User: What surface does this minibinder cover on its target, a DUF5679 domain-containing protein?

Target: MIKFPHSVIVKSSGLLPMLYTVHELAKEIDAVERTLRDWLSNGAPHTKDATGRIWIHGREFADWVNRVKKPGNKQKTLKENEAYCMHCKSSVEMLATSTQHIRGKLTLTRGTCSQCGRTIHRGGRTPTNPVPSQQGVPNYSHE

Starting binder: DDYERFFYRAWDAIIEFIEDKNADSLRRVWKTATEAERNLIRYMAWELTGMDDDEFDAVIEKA

Expert: It covers strands bearing target Tyr84, Leu106, Leu108, His121 and Arg122, along with loop residues such as Gln75 and Met86, mainly using its first and third helices. Every structure and every verdict on binding here is computed, not measured. Each step makes swaps in the parent sequence, the best binder so far, and is compared with it.

User: What happens with isoleucine in place of Tyr8 and aspartate in place of Glu19?

Expert: The design ranks worse. Tyr8 rests on target Leu108, whereas isoleucine finds no lasting contact, and the binder shifts. Asp19 keeps the salt bridge to target Arg103, so the missing ring is the likelier cause.

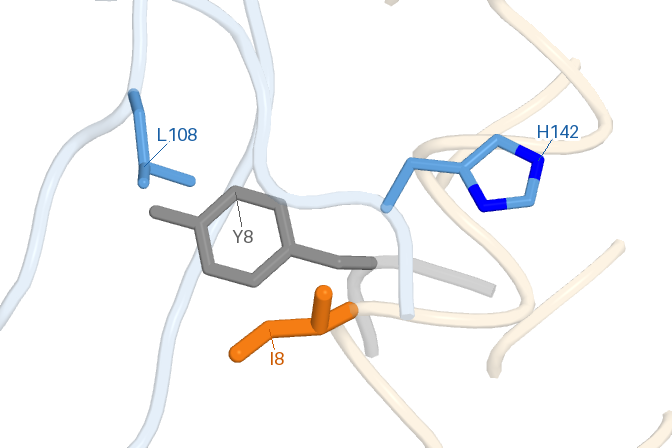
Isoleucine in place of Tyr8 near target Leu108 and His142, with the old side chain gray, the new one orange and target residues blue. Each close-up shows one of several predicted models, with close polar atoms joined by dashes; only those that persist from model to model count as bonds in the text.

User: And histidine in place of Tyr43, with tyrosine in place of Glu55?

Expert: That also ranks worse. Tyr43 lies against target Lys76, Leu78 and Tyr84; the smaller histidine loses Lys76, and the binder moves. Tyr55 only grazes target Ser13, probably too little to compensate.

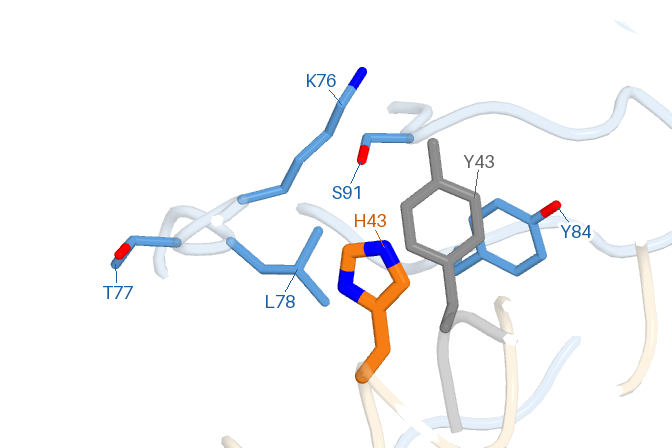
Histidine in place of Tyr43, near target Lys76, Leu78 and Tyr84.

User: What about phenylalanine in place of Tyr8, asparagine in place of Asp12 and tyrosine in place of Trp46?

Expert: The ranking is about level. Phe8 keeps target Leu108 and adds His121, while Tyr46 keeps target Thr77 but loses Gln75, so gain and loss may cancel. Position 12 holds no stable contact either way.

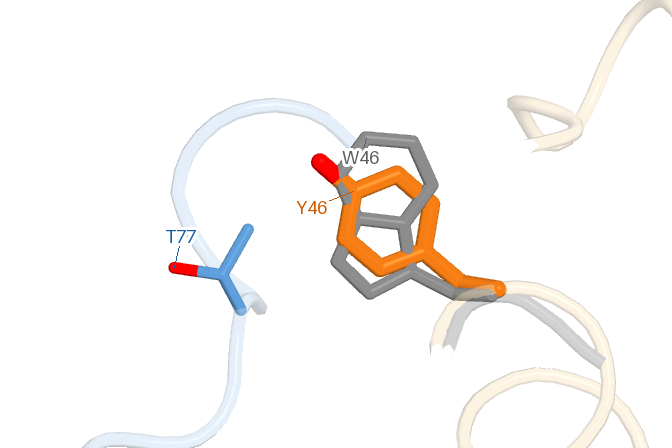
Tyrosine in place of Trp46, near target Thr77.

User: Asparagine in place of Glu19, tryptophan in place of Tyr43 and leucine in place of Asp53?

Expert: This step ranks worse, with no reliable placement of the binder. Neutral asparagine cannot keep the salt bridge to target Arg103, and tryptophan may crowd the site by target Tyr84. Asp53 only brushes target Lys74 in the parent sequence.

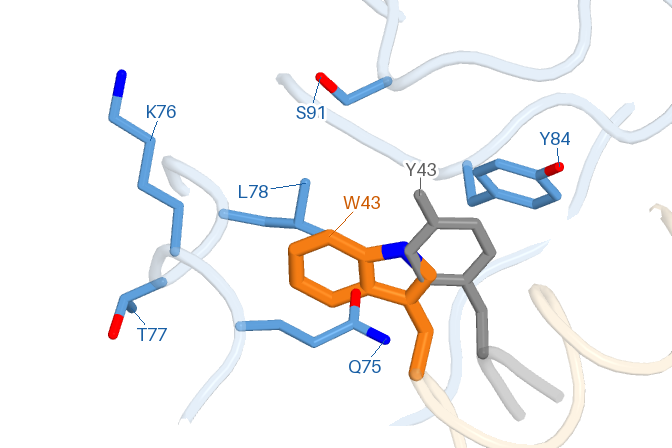
Tryptophan in place of Tyr43, near target Lys76, Leu78 and Tyr84.

User: Valine in place of Glu4, tryptophan in place of Tyr8 and histidine in place of Asp54?

Expert: It ranks about the same. Val4 still meets target His121, and Trp8 still covers target Leu108, suggesting that position 8 accepts various rings. His54 gives up a hydrogen bond to target Asn73, while binder Asp1 gains a salt bridge to target Arg118.

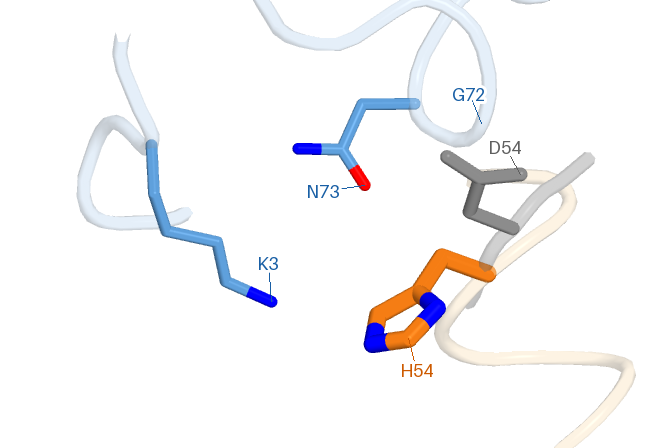
Histidine in place of Asp54, near target Lys3 and Asn73.

User: Threonine in place of Asp12, valine in place of Glu19, tyrosine in place of Ala36 and asparagine in place of Asp54?

Expert: Together they rank far worse, and the binder's position is uncertain. Small Ala36 sits against target Met86, where tyrosine may not fit, and valine removes the charge facing target Arg103. No single swap can be blamed.

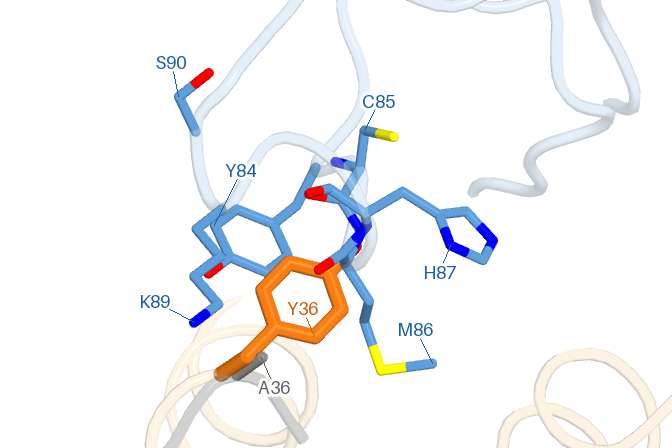
Tyrosine in place of Ala36, near target Tyr84, Met86 and His87.

User: How about phenylalanine in place of Trp11, aspartate in place of Glu19 and asparagine in place of Leu40?

Expert: This ranks better and becomes the parent sequence. Trp11 contacts target Ile102, Leu106, Leu108 and Gly123, while Phe11 merely skims Ile102. Asp19 retains target Arg103, and Asn40 retains target Tyr84 and Met86. The binder resettles, bringing Tyr8 onto target His121 and giving Glu47 a backbone hydrogen bond to target Arg125. That new fit may outweigh the lost packing.

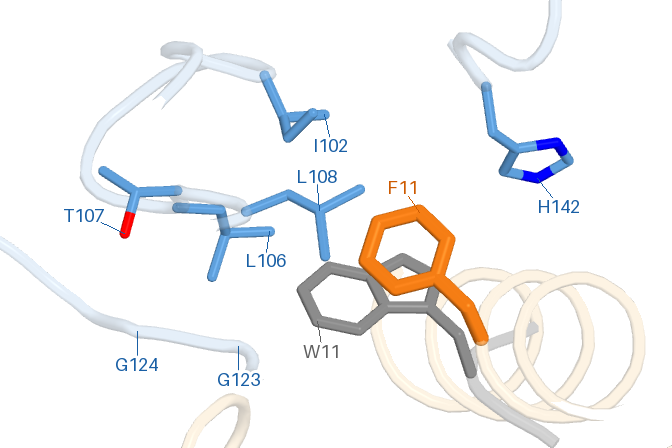
Phenylalanine in place of Trp11, near target Ile102, Leu106 and Leu108.

User: Phenylalanine in place of Tyr8, with aspartate in place of Glu47?

Expert: The pair ranks better, and both are carried forward. Phe8 covers target Leu108 and His121 without needing a hydroxyl. The shorter Asp47 loses target Gly123 and Arg125 but keeps the salt bridge to Arg122. Binder Ile15 now reaches target Leu106, and binder Leu48 target Gly124, perhaps reflecting a closer fit.

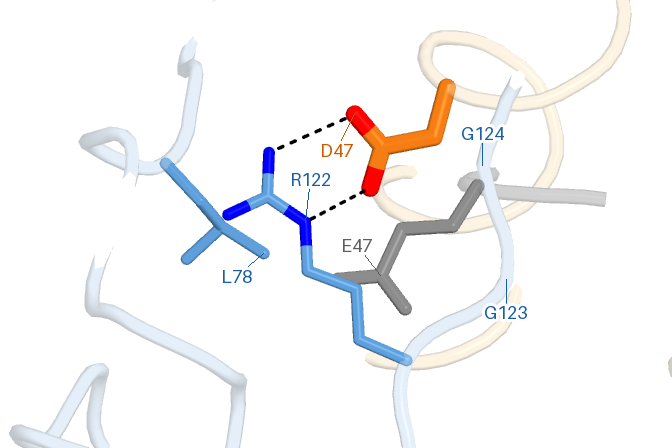
Aspartate in place of Glu47, near target Arg122 and Gly123.

User: Isoleucine in place of Val29, serine in place of Thr34, tyrosine in place of Arg42 and asparagine in place of Asp53?

Expert: The result ranks better, so all four join the parent sequence. Asp53 hardly reaches target Lys74 and Gln75, but Asn53, whose amide can both donate and accept, hydrogen-bonds to Gln75. That is a plausible cause, though the other three, which stay off the target, could contribute indirectly.

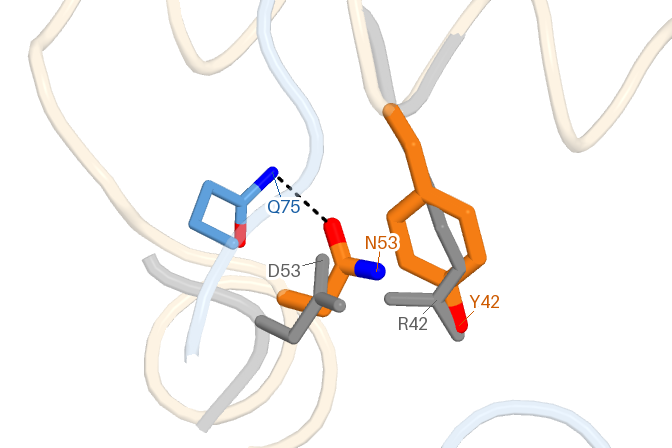
Asparagine in place of Asp53 and tyrosine in place of Arg42, with target Gln75.

User: Tyrosine in place of Phe6, aspartate in place of Tyr43, tryptophan in place of Leu48 and serine in place of Asp54?

Expert: That ranks far worse. Asp43 forms a salt bridge with target Lys76 but gives up the ring's broad packing, and Tyr6 nearly loses target Met86. The binder shifts, and Asn53 loses a hydrogen bond to target Gln75. Trp48 adds target Ile102, Leu106 and Leu108, apparently without repaying those losses.

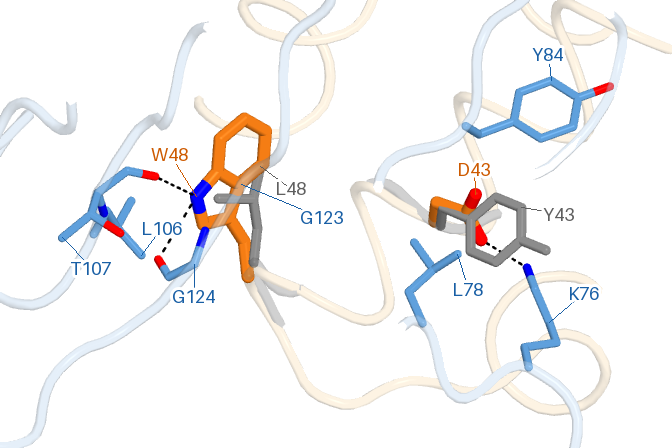
Tryptophan in place of Leu48 and aspartate in place of Tyr43, near target Lys76, Tyr84 and Leu106.

User: Threonine in place of Asp52 and arginine in place of Ala58?

Expert: The rank hardly moves. Thr52 loses a salt bridge to target Lys74, and Arg58 only brushes target His6, so that bridge seems dispensable.

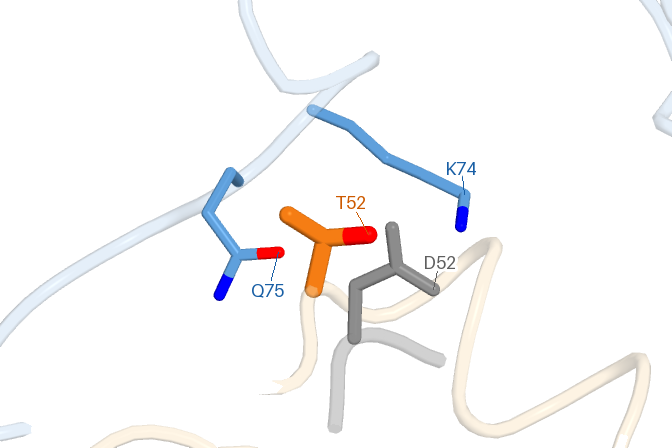
Threonine in place of Asp52, near target Lys74 and Gln75.

User: Tyrosine in place of Phe7, arginine in place of Leu48 and glutamine in place of Glu61?

Expert: This variant ranks far worse and has no trustworthy bound model. Phe7 nestles against target Leu108, His121 and Arg122, and Leu48 against target Gly123 and Gly124. Burying a hydroxyl or a charge there may be costly. Glu61 has no steady partner to lose.

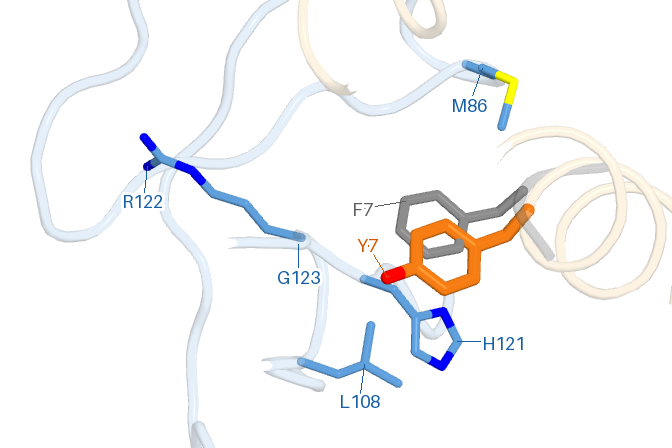
Tyrosine in place of Phe7, near target Leu108, His121 and Arg122.

User: Threonine in place of Glu4, tyrosine in place of Phe6, aspartate in place of Phe8 and isoleucine in place of Asn40?

Expert: It ranks far worse, with no dependable placement. All four positions touch the target in the parent sequence. Trading the Phe8 ring for a charge beside hydrophobic target Leu108 is one suspect, but the packing of Phe6 and Asn40 on target Met86 may suffer too.

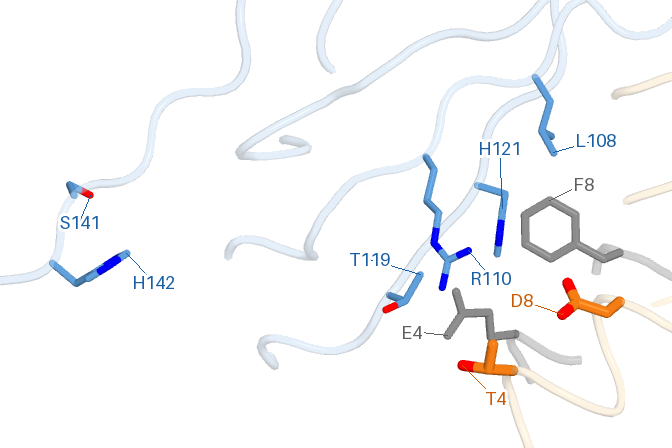
Aspartate in place of Phe8 and threonine in place of Glu4, near target Leu108, His121 and His142.

User: Serine in place of Asp1 and tyrosine in place of Trp46?

Expert: This roughly ties with the parent sequence, which stays. Tyr46 covers target Gln75 and Thr77 as tryptophan does, so a smaller ring seems enough. Ser1 loses only a faint touch on target Arg118.

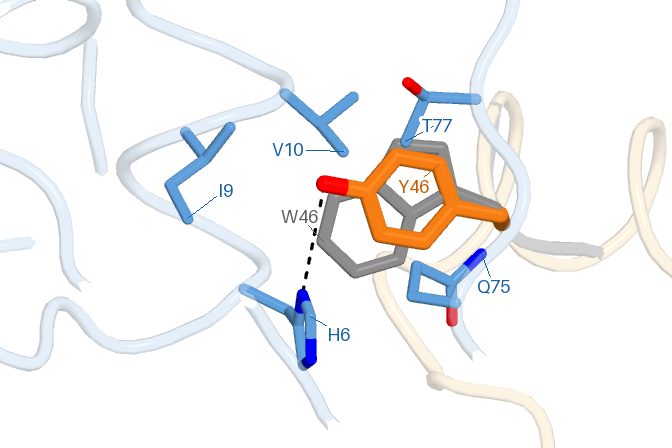
Tyrosine in place of Trp46, near target Gln75 and Thr77.

User: Leucine in place of Phe7, aspartate in place of Asn40 and isoleucine in place of Leu48?

Expert: These rank far worse, leaving the complex too uncertain to read contacts. Leucine lacks the flat ring that meets target His121, aspartate brings charge beside target Met86, and isoleucine's branching may fit poorly over target Gly123 and Gly124.

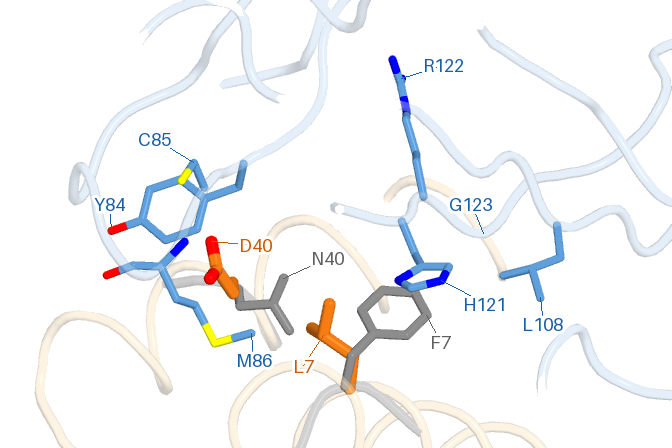
Leucine in place of Phe7 and aspartate in place of Asn40, near target Tyr84, Met86 and His121.

User: Serine in place of Glu4, leucine in place of Asn39 and arginine in place of Asn53?

Expert: The step ranks worse. Leu39 still touches target Tyr84, and Arg53 target Gln75, but both lose their hydrogen bonds, while Ser4 scarcely reaches target His121. Packing alone seems not to replace those polar contacts.

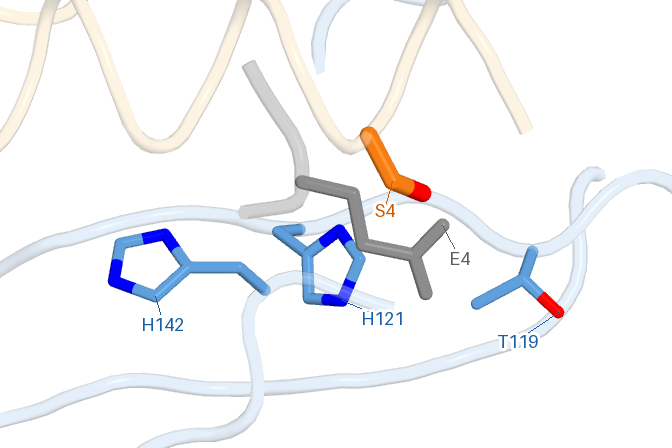
Serine in place of Glu4, near target Thr119, His121 and His142.

User: Lysine in place of Phe7 and glycine in place of Phe8?

Expert: The design ranks far worse and cannot be placed with confidence. Both rings covering target Leu108 and His121 are gone, and glycine may also loosen the helix.

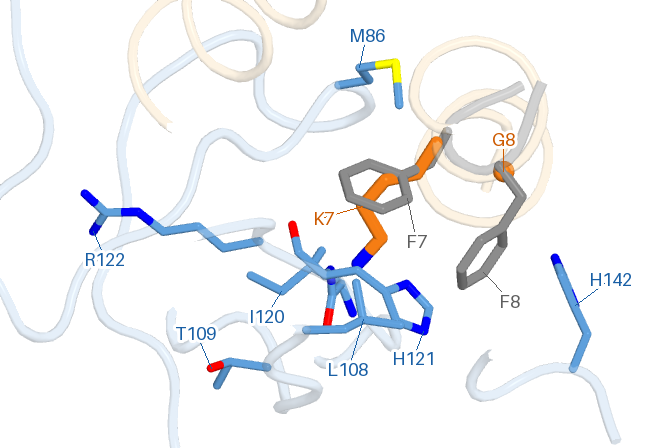
Lysine in place of Phe7 and glycine in place of Phe8, near target Leu108, His121 and Arg122.

User: Which design is best overall?

Expert: The current parent sequence: DDYERFFFRAFDAIIEFIDDKNADSLRRIWKTASEAERNNIYYMAWDLTGMDNDEFDAVIEKA

It ranks far better than the start, with a confidently predicted interface. It carries Phe8, Phe11, Asp19, Ile29, Ser34, Asn40, Tyr42, Asp47 and Asn53.

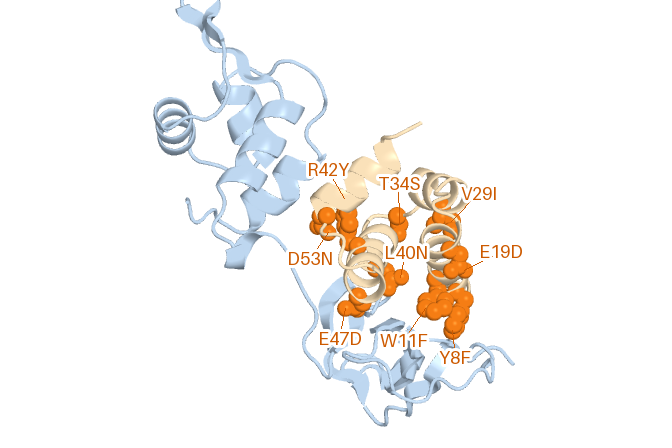
The final complex, with the target pale blue, the binder pale orange and side chains that differ from the start as orange spheres.

User: So what does this target want from a binder?

Expert: The swaps come in groups, so individual roles are inferred. On the binder's first helix, the predictions favor phenylalanine at 7 and an aromatic ring at 8 over target Leu108 and His121, plus an acid at 19 facing target Arg103. On the third, they favor tyrosine at 43 against target Leu78 and Tyr84, a short acid at 47 for target Arg122, and leucine at 48 over target Gly123 and Gly124; either tryptophan or tyrosine serves at 46. Asparagines at 39 and 53 supply hydrogen bonds to target Tyr84 and Gln75.

The predictions disfavor designs that put charge at binder positions 7, 8, 40, 43 or 48, add bulk at 36, or trade those hydrogen bonds for packing alone.